# Shaping a minibinder for ribosome-binding factor A

The target is ribosome-binding factor A from an unclassified Acidobacteriota bacterium, possibly just one domain of it. The site spans helices, strands and loops, and mixes hydrophobic side chains with polar and charged groups.

Target sequence: MGRTGMKKHDKTAHRIADQIRFLISMKLLRSVKDPRLGFITITHVELNADFRVATVYYTKLGDAGTREETAELLEELKGALRKEVGQHLSLRYVPELRFAYDEMLEMSYGQPSPEE

Starting design, 65 residues: QIEIIRIEEEYKGFIIILEIVGGDLYVYIFDDKNKIIHPSSSPFDENLVEKAIKLAKAIIDRELQ

The predicted pose of the binder on its target:
Amino acid sequence: MGRTGMKKHDKTAHRIADQIRFLISMKLLRSVKDPRLGFITITHVELNADFRVATVYYTKLGDAGTREETAELLEELKGALRKEVGQHLSLRYVPELRFAYDEMLEMSYGQPSPEE
Amino acid sequence: QIEIIRIEEEYKGFIIILEIVGGDLYVYIFDDKNKIIHPSSSPFDENLVEKAIKLAKAIIDRELQ
């Protein structure tokens, strides 16, 4: 069974997730001094049902920094990024940030042909 | 002298802008309300231009699902 159409709660979660995406993107852009970050794009954010966890999906282009190095850097920045979210959004709870590589998006724009 | 190169492409009602400024590549996606959705940047690499456009189109396609 499919879900019904978007409801008020879903619109609020979508709005907050988009705000988190923008804040994290801008913070990373302004703090791009570590080559391990590379050409990172925050593709979307998913909030869990109680808004306590925000999963931040990202993808990378180019060869600067391995995915492992970028993941480690994001873990090092997690506290600062969460603080950025809390300082700019009026949330009852500041969600914990989790980072996940956007494997599904990469598959849709990446090469179905051999590895380059 | 500052070299500014701008590439603009419309895709499904969104505007994709790539700017090369001072050796850096900047990529923006604007929706129909001219809201900046996905800013990103990196040192310029000509091989990234086509990949960045493909990525922007994939992001747009997912937004429209």

The binder initially meets the target mainly through its third and fourth strands and its helix. All structures and binding effects here are computed estimates, which only experiments could confirm. Each step mutates the current lead, the best design so far, and is compared with it.

## The binder's third and fourth strands

What happens with L25I and S41G, when binder L25 rests against target F39 and binder S41 grazes target L29, G38 and F39?

The pair ranks higher and becomes the current lead. I25 still meets target F39, and G41 stays at the margin. A strand-favoring isoleucine or the extra room left by glycine may help, but neither is tested alone.

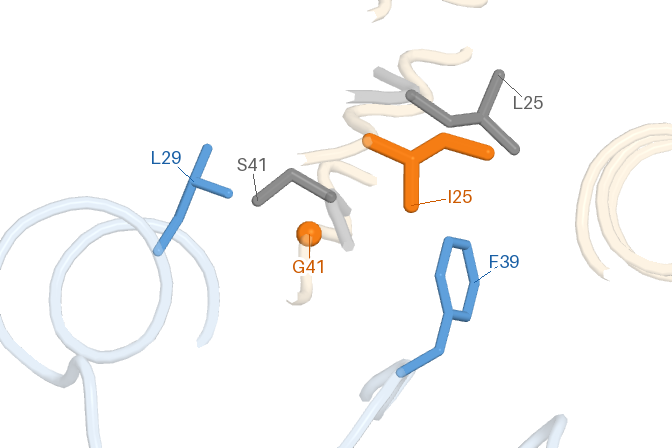
S41G and L25I near target L29 and F39, with old side chains gray, new ones orange and target residues blue. These views use one predicted model apiece and draw its polar contacts as dashes; the text goes by what most predictions agree on, which may be fewer bonds.

How do D24K, S42A and R62A fare? Binder D24 has no steady partner, S42 touches target G38 and F39, and R62 lies against target L105 while forming a salt bridge with target D102.

The design comes out behind in the prediction. Its placement is too uncertain to read new contacts. Alanine cannot form the salt bridge, a plausible cost, though any of the mutations could contribute.

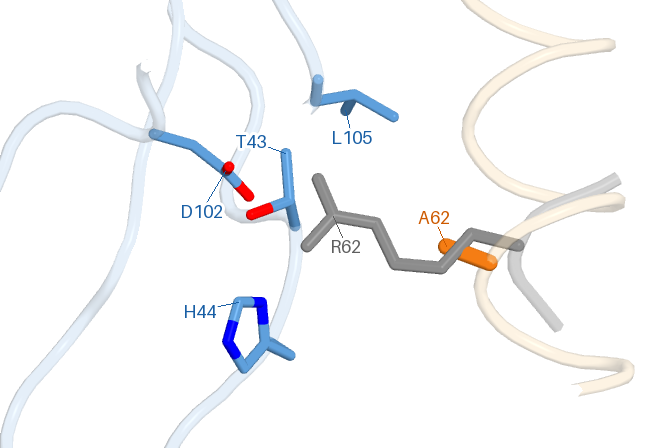
R62A beside target T43, H44, D102 and L105.

Does D24E, which lengthens an acidic binder residue with no regular target contact, make a difference?

Predicted affinity is about the same, and the lead stays. E24 finds no lasting partner either, which may explain why the extra length matters little.

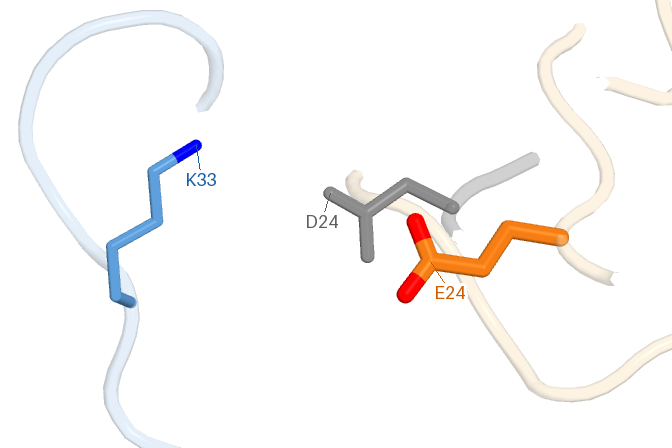
D24E near target K33.

What about S42G, removing the serine side chain that lies against target G38 and F39?

This is predicted to strengthen binding and is carried forward. G42 only brushes those residues, but binder G41 gains a backbone hydrogen bond with target I40, and binder S40 and H38 reach target T41 and T43, respectively. Losing the side chain probably lets the strand settle closer to the target.

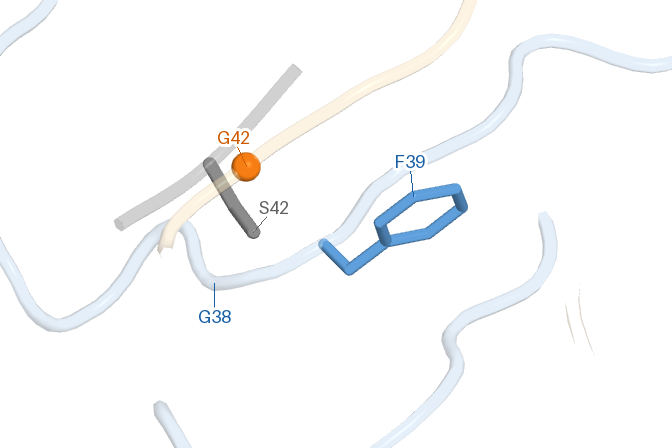
S42G next to target G38 and F39.

## The binder's prolines and their surroundings

What follows from G22D, P39V and P43L? Binder G22 sits in a loop without steady contacts, P39 nestles against target F22, S25 and M26, and P43 touches target G38.

Together they rank lower. D22 remains unengaged, V39 keeps target F22 and M26 but loses S25, and L43 leaves target G38. The compact proline at 43 may fit better than leucine, although this step cannot assign blame.

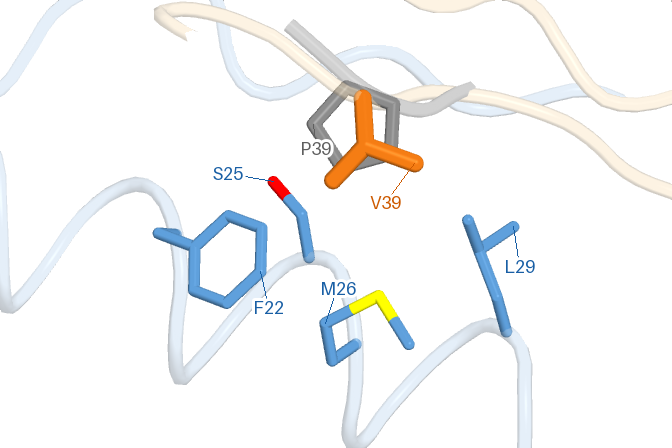
P39V among target F22, S25, M26 and L29.

And P43M, E50V and A58P, where binder P43 meets target G38, E50 has no regular partner, and A58 touches target Y109?

Predicted affinity is far lower. M43 and V50 make no steady contact, and P58 meets target L105 instead of Y109. Proline within a helix removes a backbone hydrogen bond and can bend it, so A58P is a suspect alongside the lost contact at 43.

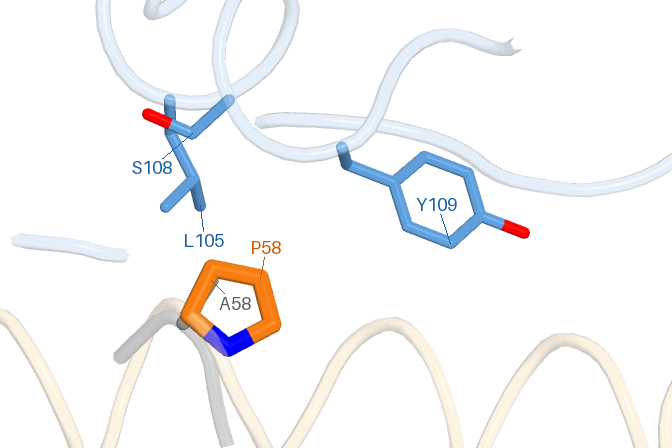
A58P near target L105, S108 and Y109.

## Along the binder's strands and adjoining loops

How does the complex respond to I25V, Y26R and G41D? Binder I25 touches target F39, Y26 skims target L29, and G41 shares a backbone hydrogen bond with target I40.

The combination is predicted to destabilize it. V25 retains target F39, R26 has no stable partner, and D41 trades the backbone bond for contact with target L29. A carboxylate beside leucine is a poor chemical match, which may account for part of the loss.

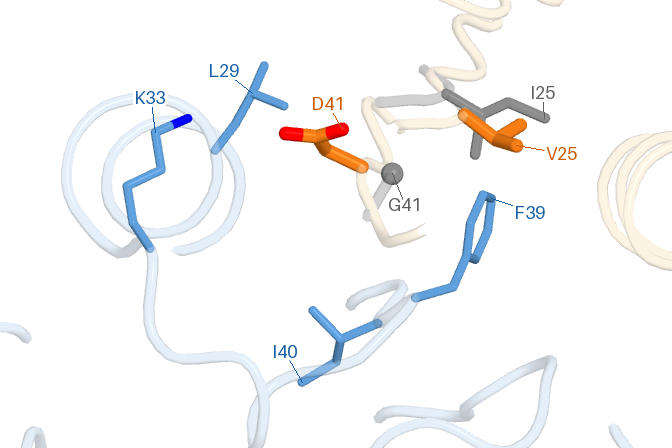
G41D and I25V with target L29, K33, F39 and I40.

What does H38N do, given that the binder's histidine lies against target R21 and T43 and hydrogen bonds to the T43 backbone?

The ranking hardly moves, so the mutation is not kept at this step. N38 bonds to the backbone of target I42 instead, and binder E63 gains a salt bridge with target R21. These gains may simply offset the histidine's lost contacts.

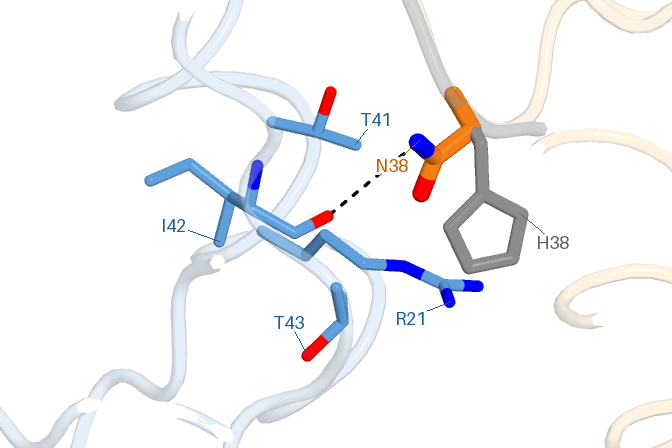
H38N beside target R21, T41, I42 and T43.

What if H38N comes with G22D and I36L? Binder H38 has the contacts just described, G22 has no steady ones, and loop residue I36 only grazes target F22.

This design comes out far ahead in the prediction and becomes the current lead. L36 sits against target F22, N38 bonds to the target I42 backbone, and D22 stays unengaged. Binder L48 also reaches target G62, while G41 loses its backbone bond. Leucine's shape may suit the aromatic ring better. Since H38N alone changes little, the gain seems to need one or both other mutations, perhaps working with it.

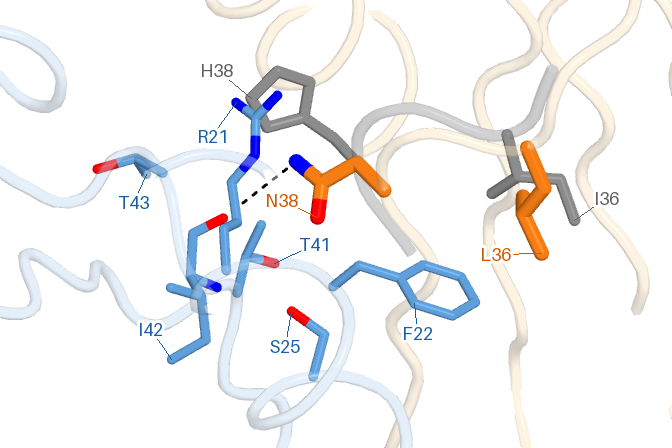
H38N and I36L near target R21, F22, S25, T41, I42 and T43.

## The binder's helix and the strand beside it

Where do P43L and K51R leave the design, when binder P43 now touches target G38 and A64, and K51 brushes target L61 and Y109?

It ranks lower. R51 gains a hydrogen bond involving the backbone with target Y109, but L43 has no steady contact and binder L48 loses target G62. The new bond apparently does not repay the lost packing.

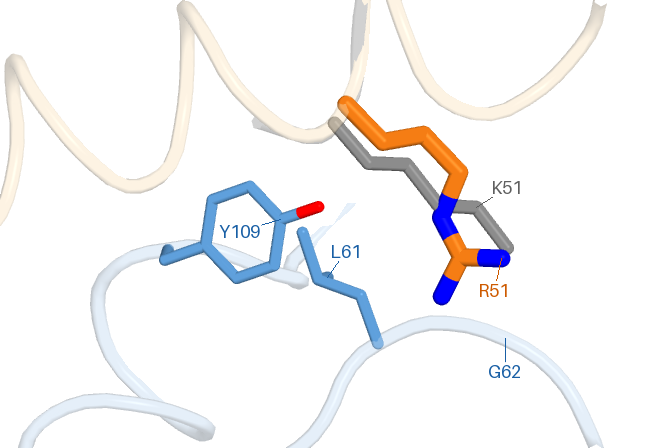
K51R near target L61, G62 and Y109.

What comes of A52I, enlarging a helix residue of the binder that rests on target F39?

It is predicted to weaken binding. I52 touches both target F39 and L61, while binder P43 loses target A64 and R62 loses its packing against target H44. The larger side chain may shift the binder, so that added local contact costs fit elsewhere.

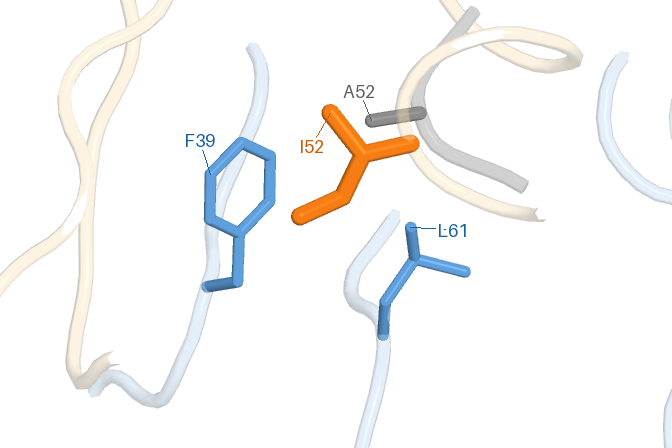
A52I beside target F39 and L61.

How does N38D fare, putting an acid in place of the binder amide that hydrogen bonds to the target I42 backbone?

Predicted affinity is much lower. D38 loses the bond and only skirts target R21, S25, T41 and I42. Asparagine and histidine can donate a hydrogen bond to a backbone carbonyl, whereas charged aspartate cannot. That likely explains the drop, and the nearby arginine provides no salt bridge to compensate.

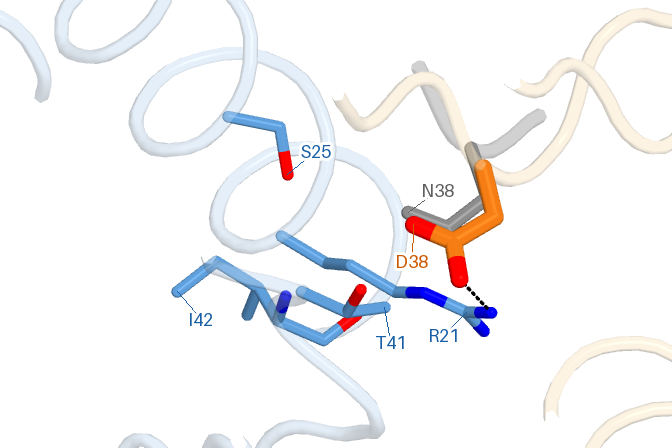
N38D among target R21, S25, T41 and I42.

What happens when P43L joins A52I, changing the binder's proline at target G38 and A64 and its alanine at target F39?

The pair falls far behind in the prediction. L43 again lacks a partner, I52 again reaches target F39 and L61, and binder N38 loses its bond to target I42. The drop exceeds that of A52I alone, suggesting that P43L adds a cost in this setting.

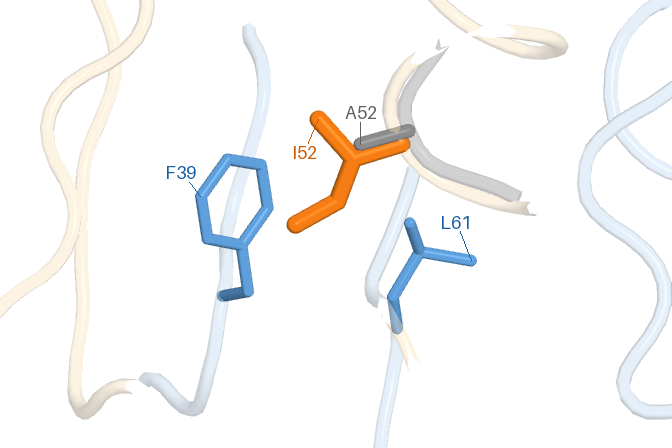
A52I with target F39 and L61.

And the aromatic pair A52W and R62Y? Binder A52 touches target F39, while R62 lies against target H44 and L105, hydrogen bonds to H44 and forms a salt bridge with D102.

They are predicted to destabilize the complex greatly. W52 meets target L61 instead of F39, and binder I25 and P43 lose their contacts. Y62 touches target T43 and H44 and hydrogen bonds to D102, without the charge pairing. Crowding at 52 and the missing salt bridge are both plausible causes.

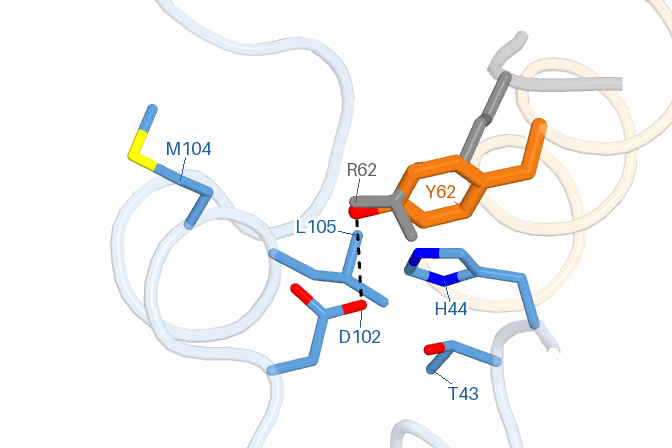
R62Y near target T43, H44, D102, M104 and L105.

What is the effect of L48A, shortening the binder leucine that lies against target L61 and G62?

The design ranks lower. A48 makes no steady contact, so leucine's hydrophobic reach appears useful against this target loop.

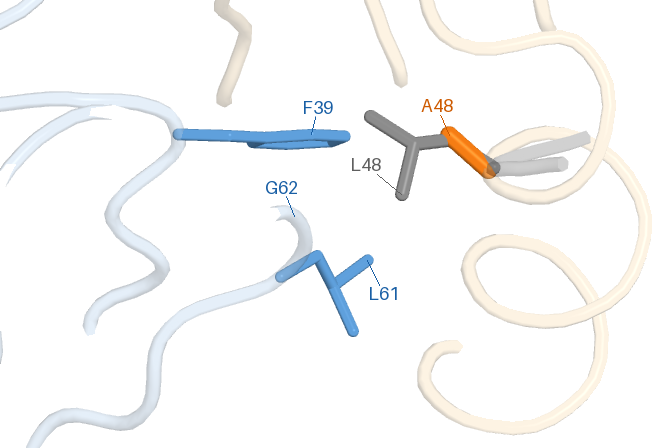
L48A near target F39, L61 and G62.

## Around the rim of the interface

How do D24A, P39V and N47K compare with the lead? Binder D24 and N47 have no regular partners, and P39 touches target F22, S25 and M26.

The prediction is essentially level, and the lead stays. A24 and K47 remain unengaged, while V39 meets target M26 and L29. Binder G41 regains its backbone bond with target I40 as some contacts elsewhere fade. Valine can thus be accommodated at 39, at least in this combination.

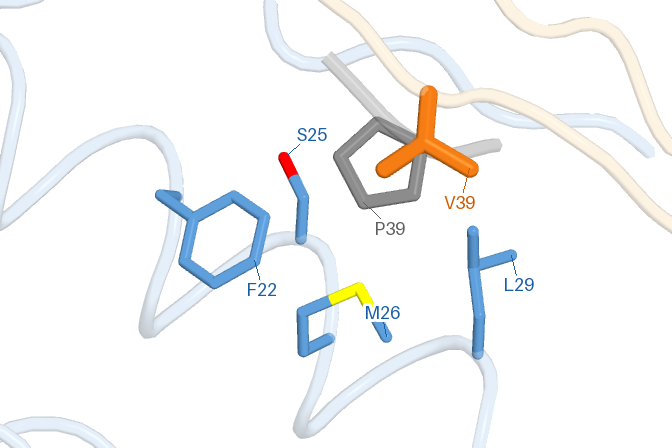
P39V beside target F22, S25, M26 and L29.

Does F30Y matter, adding a hydroxyl to a third-strand binder residue with no steady target contact?

Predicted affinity is virtually unchanged, and the mutation is not kept. Y30 also stays clear of the target, presumably leaving the hydroxyl nothing to contribute.

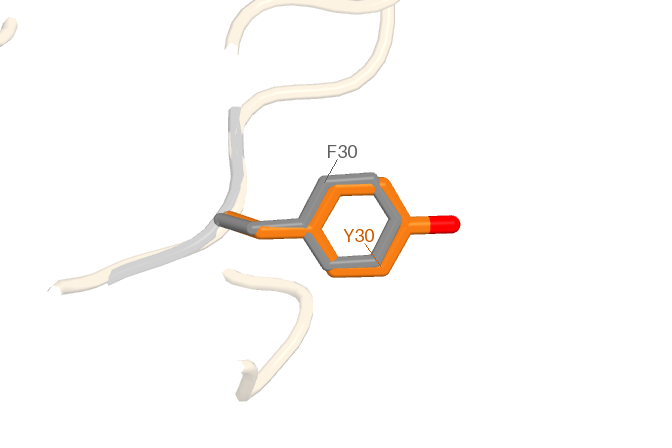
F30Y, with no target residue close enough to be drawn.

## What the target asks of a binder

The best design overall carries G22D, L25I, I36L, H38N, S41G and S42G. It ranks far higher than the start, with a confidently modelled interface.

Final sequence: QIEIIRIEEEYKGFIIILEIVDGDIYVYIFDDKNKLINPSGGPFDENLVEKAIKLAKAIIDRELQ

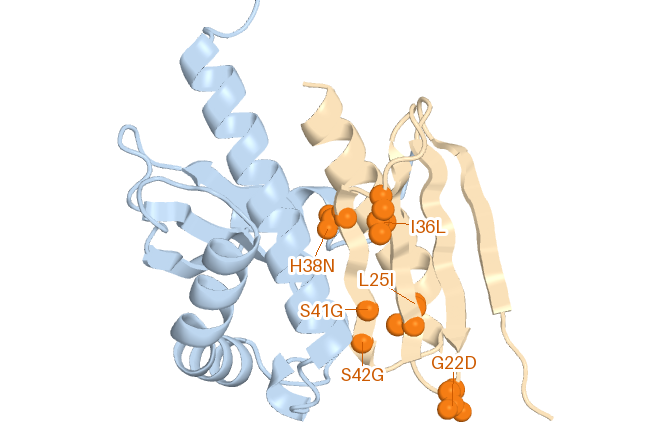
The final complex, with the target pale blue, the binder pale orange and side chains that differ from the start shown as orange spheres.

The predictions favor a closely fitting fourth strand, with glycine at binder position 42 and a hydrogen bond donor at 38 facing the target backbone. Glycine at 41, isoleucine at 25 against target F39 and leucine at 36 against target F22 belong to favorable combinations, though their separate shares are unknown. Binder P39 covers target F22, S25 and M26, and every design replacing P43 ranks lower, always with other mutations present.

On the binder's helix, the predictions favor leucine at 48 against target L61 and G62, and a small alanine at 52 against target F39. The best design also keeps L55, never varied, across target T41, T59, L61, L105 and Y109, and A58 against target L105. Its R62 and E63 pair with target D102 and R21, respectively.

The clearest things to avoid, by these predictions, are an acid at binder position 38, extra bulk at 52 and shortening 48 to alanine. Aspartate at 41, proline at 58 and losing the arginine at 62 are also suspect, on evidence from combined mutations only.